The target was a gamma-glutamylcyclotransferase AIG2-like domain-containing protein from Cytophagales.

Target sequence: MEYLFVYGTLLSTFPENPFRLFLEKNTQFVGEAFTYGKLFLVDYYPGLIPNNHHENHKVFGEIVNFNGSLDILAYLDEYEDFNSNDISNSLYIRELKECFLLENNKSFNCHTYIYNKNVDNLKFLTNGRFILR

Starting minibinder sequence: MTEEEAFETGRRVKRGELTVAEFVEILREARGDREVFMMPLHFYMRKYGSKLPPRIEEFVREARQ

A model of the two together, with the target as the first chain:
């Protein structure tokens, strides 16, 4: 059983995104969750950046689970523009990251897309939530 | 156009294999199927940003009506 944490355009609040629809067909909802990190507005989509030492910022989103099929991850990697053969040029890097359910604080190691470009000129979403439409 | 064809069109966009004019023609062929139409558009926006060229923006606006 594999877990995925989504915090941007793959959230259930974007039902018209065909990649969200793909997620709904191929995964099951586990719960609302957070992970430690900072959230920036990149364009119509956000990016998660790791916290610096001593930072305690949170990014909020959803955990879904799926059977360990690599086809699901390969499909999402195309959407997120993660290329494991060319990591430095990837828009996002997919890594396992500890995420916590809001309901009970139970933790899971979830596949998470970490933004891989400069954020110096991007808006910091201080509440850690992507709700922009 | 099938979902598989739409996905592959999106990959071609990411690789820089299509001009704006070629992309608009493909979107025009997919106009009658919202899911098929939106998939390559999302690939485009992830690669080039959501500030669409006027030809693509006009087409998207018309197709969403």
């Amino acid at each position: 059983m594999e877990y995925l944490f989504v915090y941007g355009t793959l959230l259930s609040t974007f039902p018209e995104n065909p990649f969200r629809l793909f997620l709904e067909k191929n995964t099951q909802f586990v719960g609302e969750a957070f992970t430690y990190g900072k959230l920036f507005l990149v364009d119509y989509y956000p990016g998660l950046i790791p916290n610096n030492h001593h930072e305690n910022h949170k990014v909020f989103g959803e955990i879904v689970n799926f059977n360990g099929s690599l086809d699901i991850l390969a499909y999402l990697d195309e959407y997120e523009d993660f290329n494991s053969n060319d990591i430095s040029n990837s828009l996002y890097i997919r890594e396992l990251k500890e995420c916590f359910l809001l309901e009970n604080n139970k933790s899971f190691n979830c596949h998470t897309y970490i933004y891989n470009k400069n954020v110096d000129n991007l808006k910091f979403l201080t509440n850690g939530r992507f709700i922009l439409r | 156009m099938t979902e598989e064809e739409a996905f592959e069109t999106g990959r071609r966009v990411k690789r820089g294999e299509l001009t704006v004019a070629e992309f608009v023609e493909i979107l025009r062929e997919a106009r009658g199927d919202r899911e098929v139409f939106m998939m390559p558009l999302h690939f485009y926006m992830r690669k080039y940003g959501s500030k669409l060229p006027p030809r693509i923006e006009e087409f998207v606006r018309e197709a969403r009506q």

All structures and binding outcomes here are model predictions, and experiments might show something different.

The first mutant combined H42R and S50A. In the starting binder, H42 on helix 3 rested against the target's P18 and F19, while loop residue S50 hydrogen-bonded to the target's D43 and touched its Y44. It would seem that the pair left predicted affinity far lower, so the starting design remained the incumbent. The mutant could not be placed reliably on the target. Losing the serine hydroxyl or replacing a compact ring with a long, charged chain could each have been responsible.

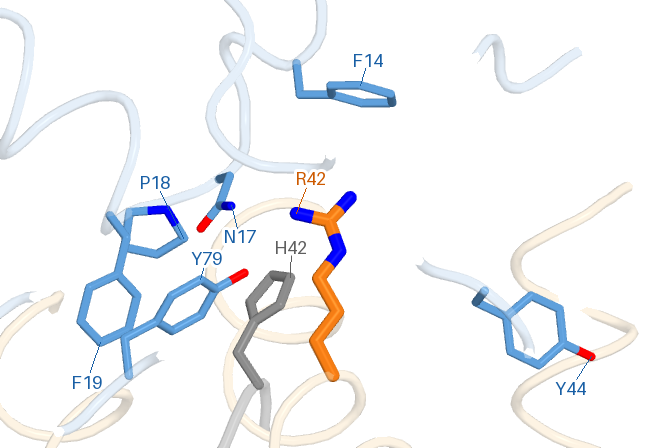
H42R near target F14, P18, F19 and Y44, with the old side chain in gray, the new one in orange and target residues in blue. In every panel, a dashed line is a polar contact in that particular model; the text counts only contacts that most of the models share.

E3I and M38F came next. E3, on helix 1, had no lasting contact with the target, and M38, on helix 3, lay against target P18. By the model's reckoning, this mutant was a far stronger binder, and it became the incumbent. I3 also found no regular partner, while F38 leaned on target E16. Binder E35 gained a salt bridge to target R20, and H42 gained contact with target F14 and a hydrogen bond to E16. Binder R34 lost its salt bridge to E16, and H42 and F43 left target F19. The aromatic ring may have reseated helix 3 along this target loop, but neither mutation was tested alone.

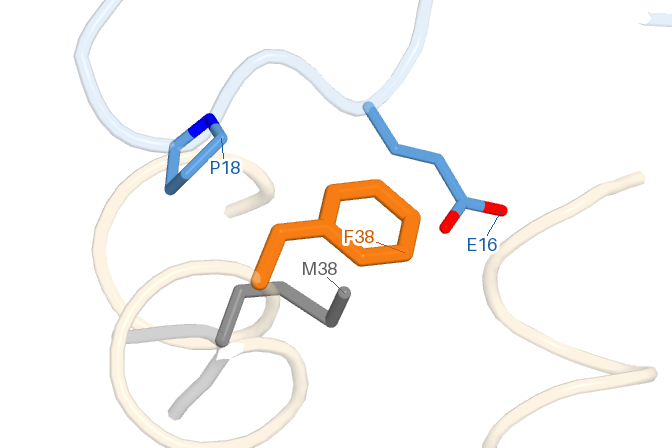
M38F beside the target's E16 and P18.

E35V and M45L both altered helix 3. E35 had touched the target's R20 and L21, forming a salt bridge with the arginine, and M45 had rested on target Y44. The binder with both mutations was predicted to underperform the incumbent by a wide margin. No dependable bound arrangement emerged. Valine cannot pair with arginine and is a poor helix former, though the branched leucine may also have fitted badly.

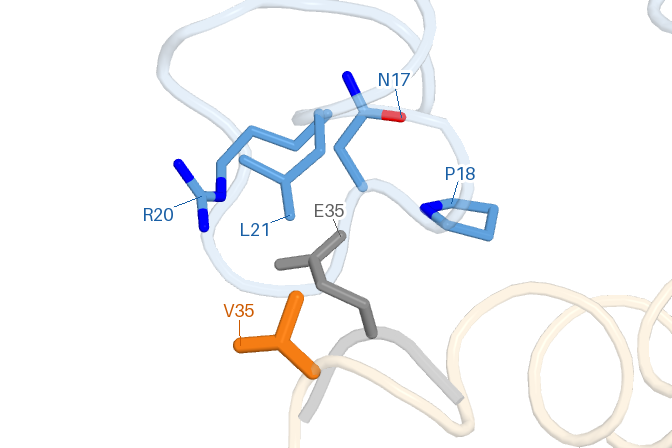
E35V laid onto the earlier design's pose, near target P18, R20 and L21.

E35D shortened the same acidic neighbor of target R20 and L21 by one methylene. All told, this mutant bound the target more strongly in the model, and it was carried forward as the incumbent. D35 kept both the salt bridge to R20 and the contact with L21. A shorter side chain may hold the charge in place with less loss of flexibility, although the unchanged partners do not themselves explain the gain.

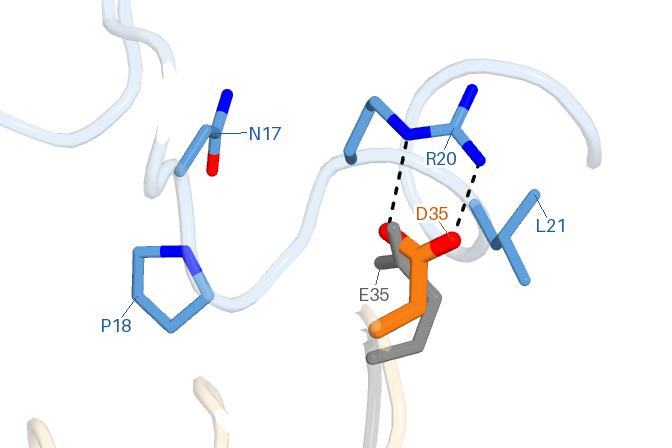
E35D with the target's N17, P18, R20 and L21.

V36A trimmed a helix 3 residue that had no consistent contact with the target. Computationally, the binder carrying it bound very unfavorably compared with the incumbent. A36 also stayed off the target, yet binder H42 lost its contact with target F14 and its hydrogen bonds to E16 and Y44. Binder I3, E4 and R34 picked up target F22, Y75 and the P15 backbone, respectively. The valine may support the binder's own fold and so help position helix 3.

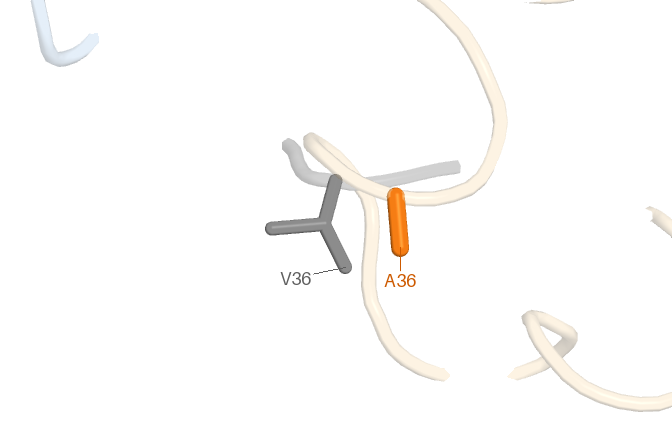
V36A, with no target residue close enough to be drawn.

F7M was paired with R64V. F7, on helix 1, had nestled against the target's F19, Y75 and E78, and R64, on helix 4, had formed a salt bridge with target E16. These mutations appeared to leave computed affinity far below the incumbent's. M7 kept Y75 and E78 but lost F19, and V64 had no regular partner. Binder H42 also let go of E16, while I3 and E4 reached target F22 and Y75. Either the missing ring or the missing charge pair could account for the drop.

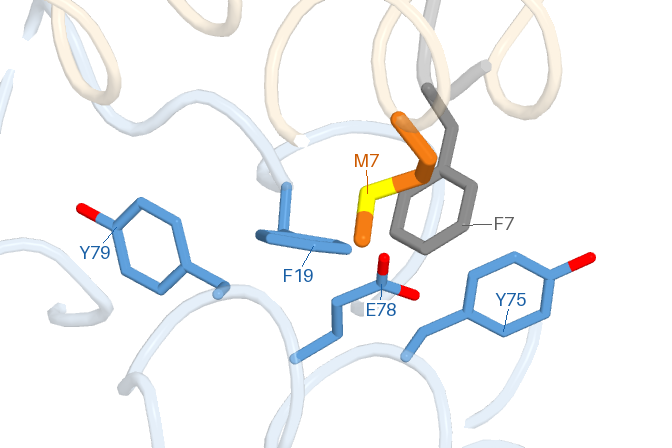
F7M among the target's F19, Y75, E78 and Y79.

E58A removed a charge from helix 4, at a position with no sustained target contact. As the model saw it, the mutant was about as good a binder as the incumbent, and the mutation was not kept. A58 did not engage the target either. Alanine suits a helix, and this glutamate probably contributed little to recognition.

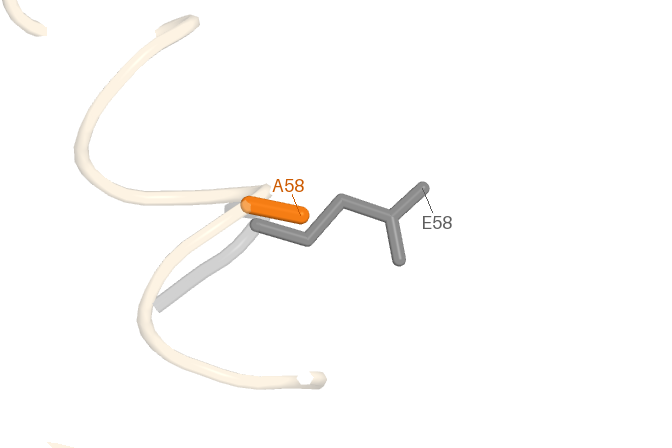
E58A, shown without target residues because none lies near enough.

M39F and R46K were made together on helix 3. M39 had lain against target P18 and F19. R46 had hydrogen-bonded to the target's T9 and Y79, touched its Y45 and formed a salt bridge with its E80. In the prediction, this binder fell far short of the incumbent. K46 held E80, Y45 and the Y79 backbone and reached target L91, but lost the bonds to T9 and the Y79 side chain. F39 added contact with Y79, as did binder H42, which left target F14 and E16. Lysine has fewer hydrogen-bond donors than arginine, but crowding by F39 may also have mattered.

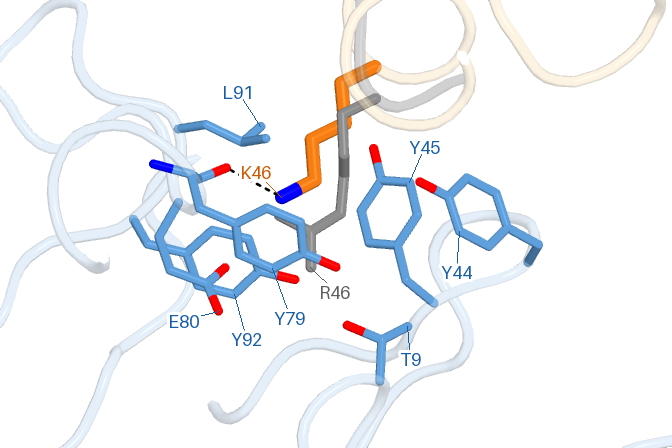
R46K with target T9, Y45, Y79, E80 and L91.

The next mutant carried E4D and F43Y. E4, on helix 1, had no persistent partner, whereas F43, on helix 3, sat against the target's F19 and Y79. Overall, the mutant was predicted to bind much more weakly than the incumbent. D4 stayed unengaged, Y43 retained only Y79, and binder F7 lost target E78. A hydroxyl may be awkward in this aromatic cluster, or aspartate may have destabilized helix 1.

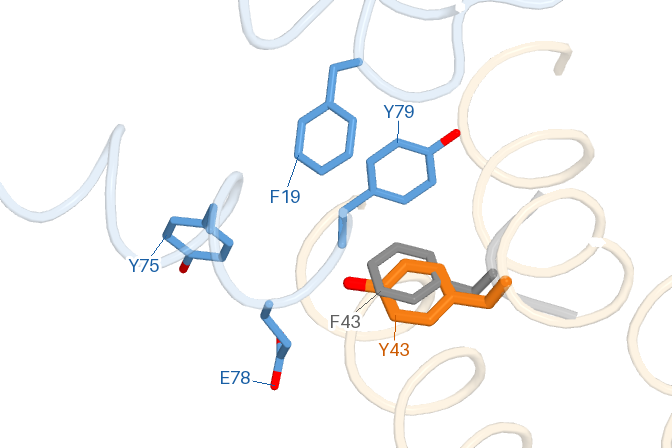
F43Y beside the target's F19, Y75, E78 and Y79.

F38E and R64W changed two binder residues that touched target E16, the first through its ring and the second through a salt bridge. In the calculations, this binder compared very unfavorably with the incumbent. E38 only grazed target N17, and W64 made no lasting contact. Binder D35 lost its salt bridge to target R20, and H42 traded target F14 and its bond to E16 for Y79. Adding an acid near E16 while removing a neighboring positive charge plausibly made this patch repulsive.

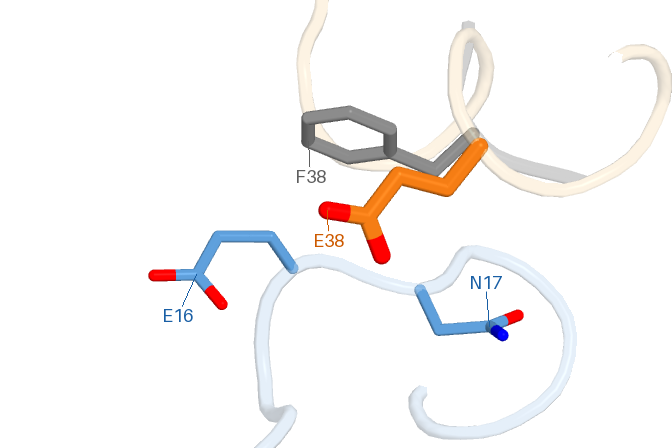
F38E next to the target's E16 and N17.

M39Q put a polar amide in place of the methionine lying against target P18 and F19. It would seem that this left modelled affinity much lower than the incumbent's. Q39 touched F19 and target Y79 but not P18, and binder H42 shifted from target F14 and E16 toward Y79. Glutamine is close to methionine in size, which suggests that this patch needs a nonpolar partner. H42 had shifted similarly in the mutant containing M39F, so shape may count as well.

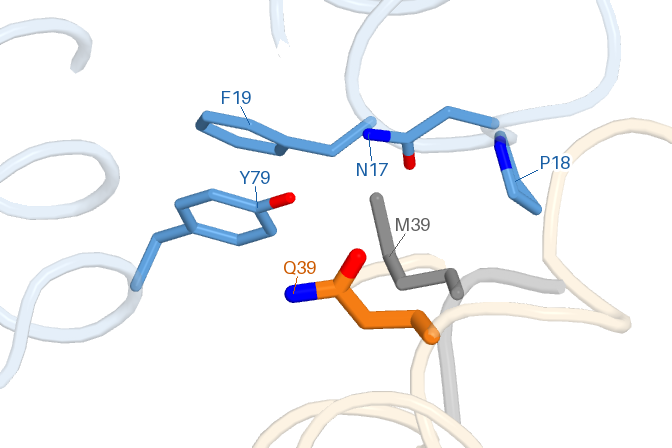
M39Q with target N17, P18, F19 and Y79.

R11Y replaced a helix 1 arginine that lay along target E78 and formed a salt bridge with it. By the model's reckoning, the mutant was a weaker binder than the incumbent. Y11 still touched E78, and binder I3 gained contact with target L21, but the salt bridge was gone. A neutral ring apparently could not make up for the missing charge.

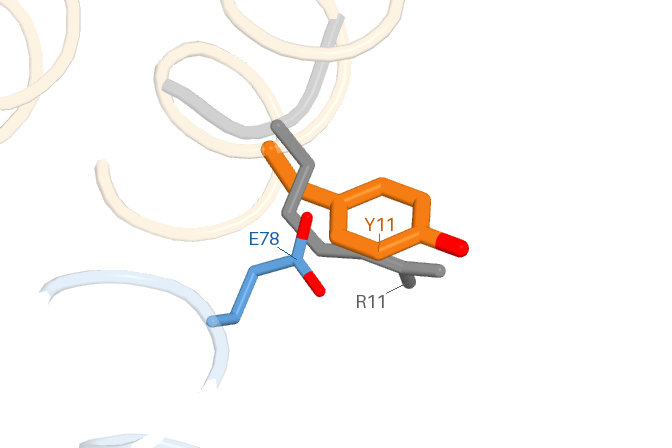
R11Y alongside the target's E78.

K14E reversed a charge on helix 1. K14 had hydrogen-bonded to the backbone of target E78 and Y79 and formed a salt bridge with target D81. The binder with K14E was computed to underperform the incumbent severely, and the model settled on no clear way for it to dock. Glutamate cannot donate hydrogen bonds to backbone carbonyls and was probably repelled by this acidic stretch of the target.

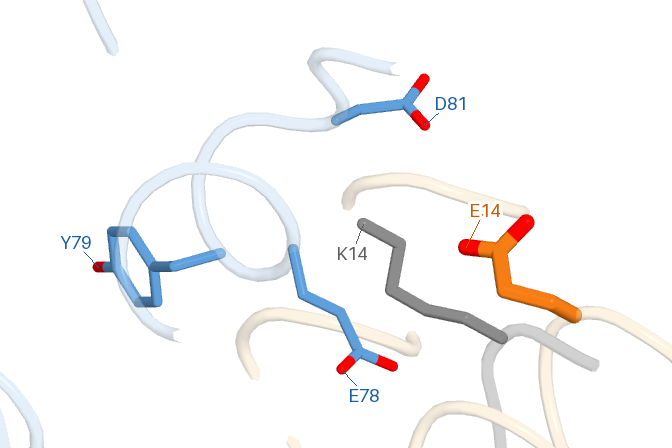
K14E near the target's E78, Y79 and D81.

F7Y was combined with R46F. F7 had contacted target F19, Y75 and E78, while R46 had linked target T9, Y45, Y79 and E80. All told, the mutant was expected to bind far more weakly than the incumbent. Its position on the target was uncertain. Phenylalanine can supply none of arginine's polar interactions, which offers a likely explanation, though the extra hydroxyl at binder position 7 cannot be ruled out.

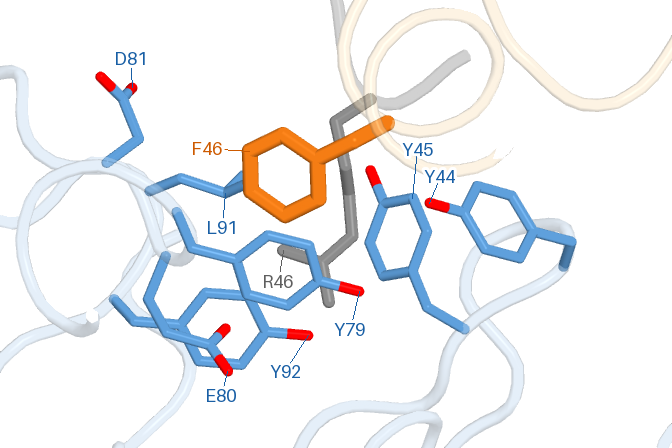
R46F among target Y44, Y45, Y79, E80 and L91.

F7L exchanged the ring that met target F19, Y75 and E78 for a smaller, branched side chain. Computationally, the resulting binder bound much less favorably than the incumbent. L7 kept F19 and Y75 but no longer reached E78, and binder S50 lost contact with target Y44. Like methionine earlier, leucine covered only part of the site, suggesting that phenylalanine's broad, flat shape matters along with its hydrophobicity.

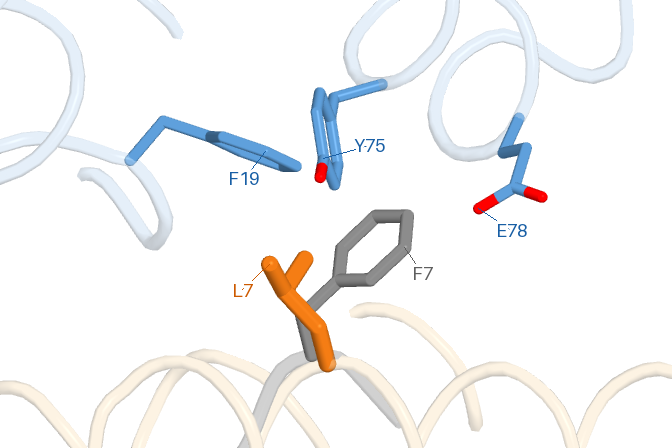
F7L with the target's F19, Y75 and E78.

M45K and A63V followed. M45, on helix 3, had rested against target Y44, and A63, on helix 4, had no regular target contact. Together they appeared to leave predicted affinity far below the incumbent's. K45 still touched Y44, and V63 remained unengaged. Binder I3 gained target F19 and F22, and E4 bonded to target Y75. However, binder K14 lost its bond to the target's E78 backbone, and H42 lost target F14 and its bond to E16. Either the new charge or the added bulk on helix 4 may have shifted the fit.

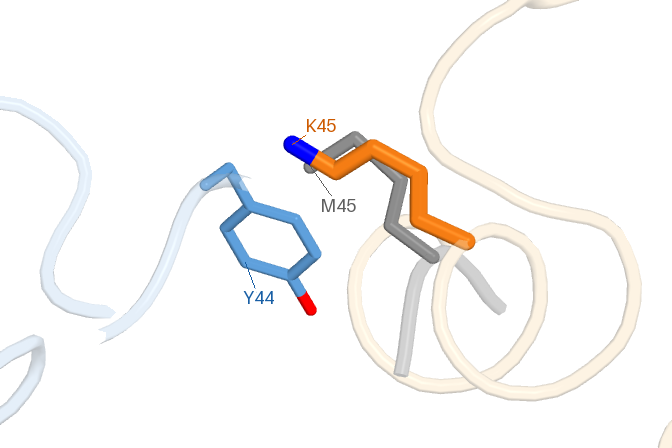
M45K against the target's Y44.

H42K replaced the histidine that sat among target F14, E16, P18 and Y44 and hydrogen-bonded to E16 and Y44. The model judged this mutant a far weaker binder than the incumbent. It docked differently, with K42 touching target Y45 and L91, bonding to Y44 and the Y79 backbone, and forming a salt bridge with E80. Several of these had been partners of binder R46. A long cation may be drawn toward that site instead of bridging two target loops as histidine did.

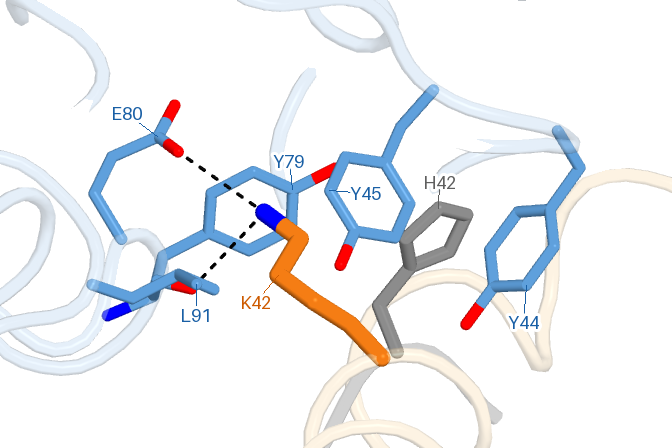
H42K with the old binder laid onto the new pose, near target Y44, Y45, Y79, E80 and L91.

R46W put an indole where arginine had bonded to target T9, Y79 and E80 and lain against Y45. The binder with R46W trailed far behind the incumbent in predicted binding. No trustworthy complex was obtained, as with the mutant containing R46F. A bulky, uncharged ring probably cannot reproduce the salt bridge and branching hydrogen bonds of the guanidinium group.

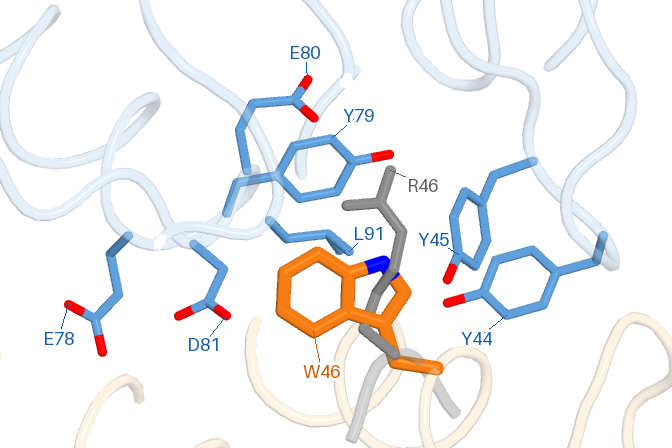
R46W near target Y44, Y45, Y79, E80 and D81.

H42F and S50G removed two polar side chains. H42 had hydrogen-bonded to target E16 and Y44 while touching F14 and P18, and S50 had bonded to target D43 and touched Y44. On balance, the mutant bound far more weakly than the incumbent in the model. F42 kept contact with F14, E16 and P18 but made no hydrogen bonds, and G50 only brushed D43 and Y44. Binder F38 gained P18, while R46 lost its bonds to target T9 and the Y79 side chain. The lost hydrogen bonds probably mattered, though the two mutations' effects could not be separated.

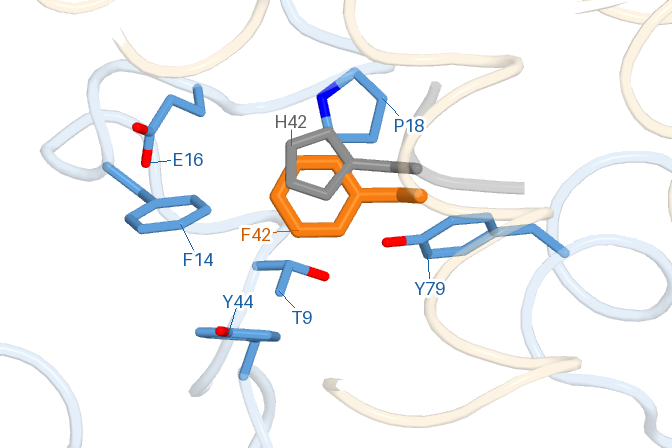
H42F among the target's F14, E16, P18 and Y44.

The best design overall carried E3I, E35D and M38F. It was predicted to bind far better than the starting design, and its interface was modelled with confidence.

Final sequence: MTIEEAFETGRRVKRGELTVAEFVEILREARGDRDVFFMPLHFYMRKYGSKLPPRIEEFVREARQ

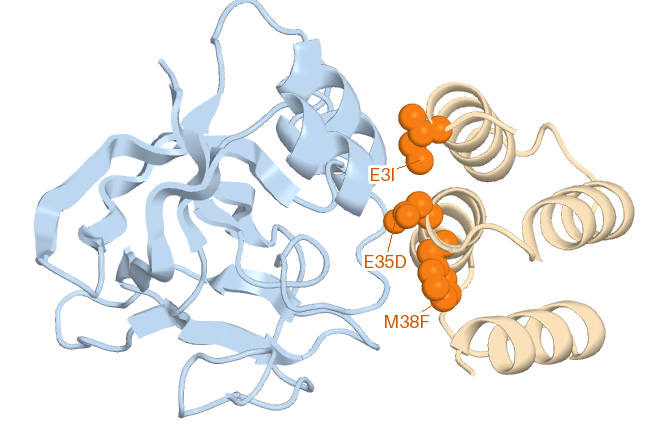
The whole final complex, with the target in pale blue, the binder in pale orange and the side chains that differ from the start as orange spheres.

The predictions favor a binder that surrounds a hydrophobic center with complementary charges. Binder R11, K14 and R46 met the target's acidic E78, D81 and E80, respectively, with R46 also supplying a network of hydrogen bonds. Binder R64 paired with target E16, and an acid at binder position 35, preferably aspartate, paired with target R20. In the center, the favored binder residues were F7, a flexible nonpolar M39 and F43, which together covered target P18, F19, Y75 and Y79.

Along the target's loops, the predictions favor histidine at binder position 42, where one compact ring could both fill space and bond to target E16 and Y44. Binder F38, M45 and S50 completed this surface, although they, like F43 and R64, were changed only alongside other mutations. The models argue against acids facing the target's acidic patches, aromatics in place of binder R11 or R46, a smaller side chain at position 7 and a polar one at 39. They also favor keeping V36, which mattered despite having no lasting contact with the target.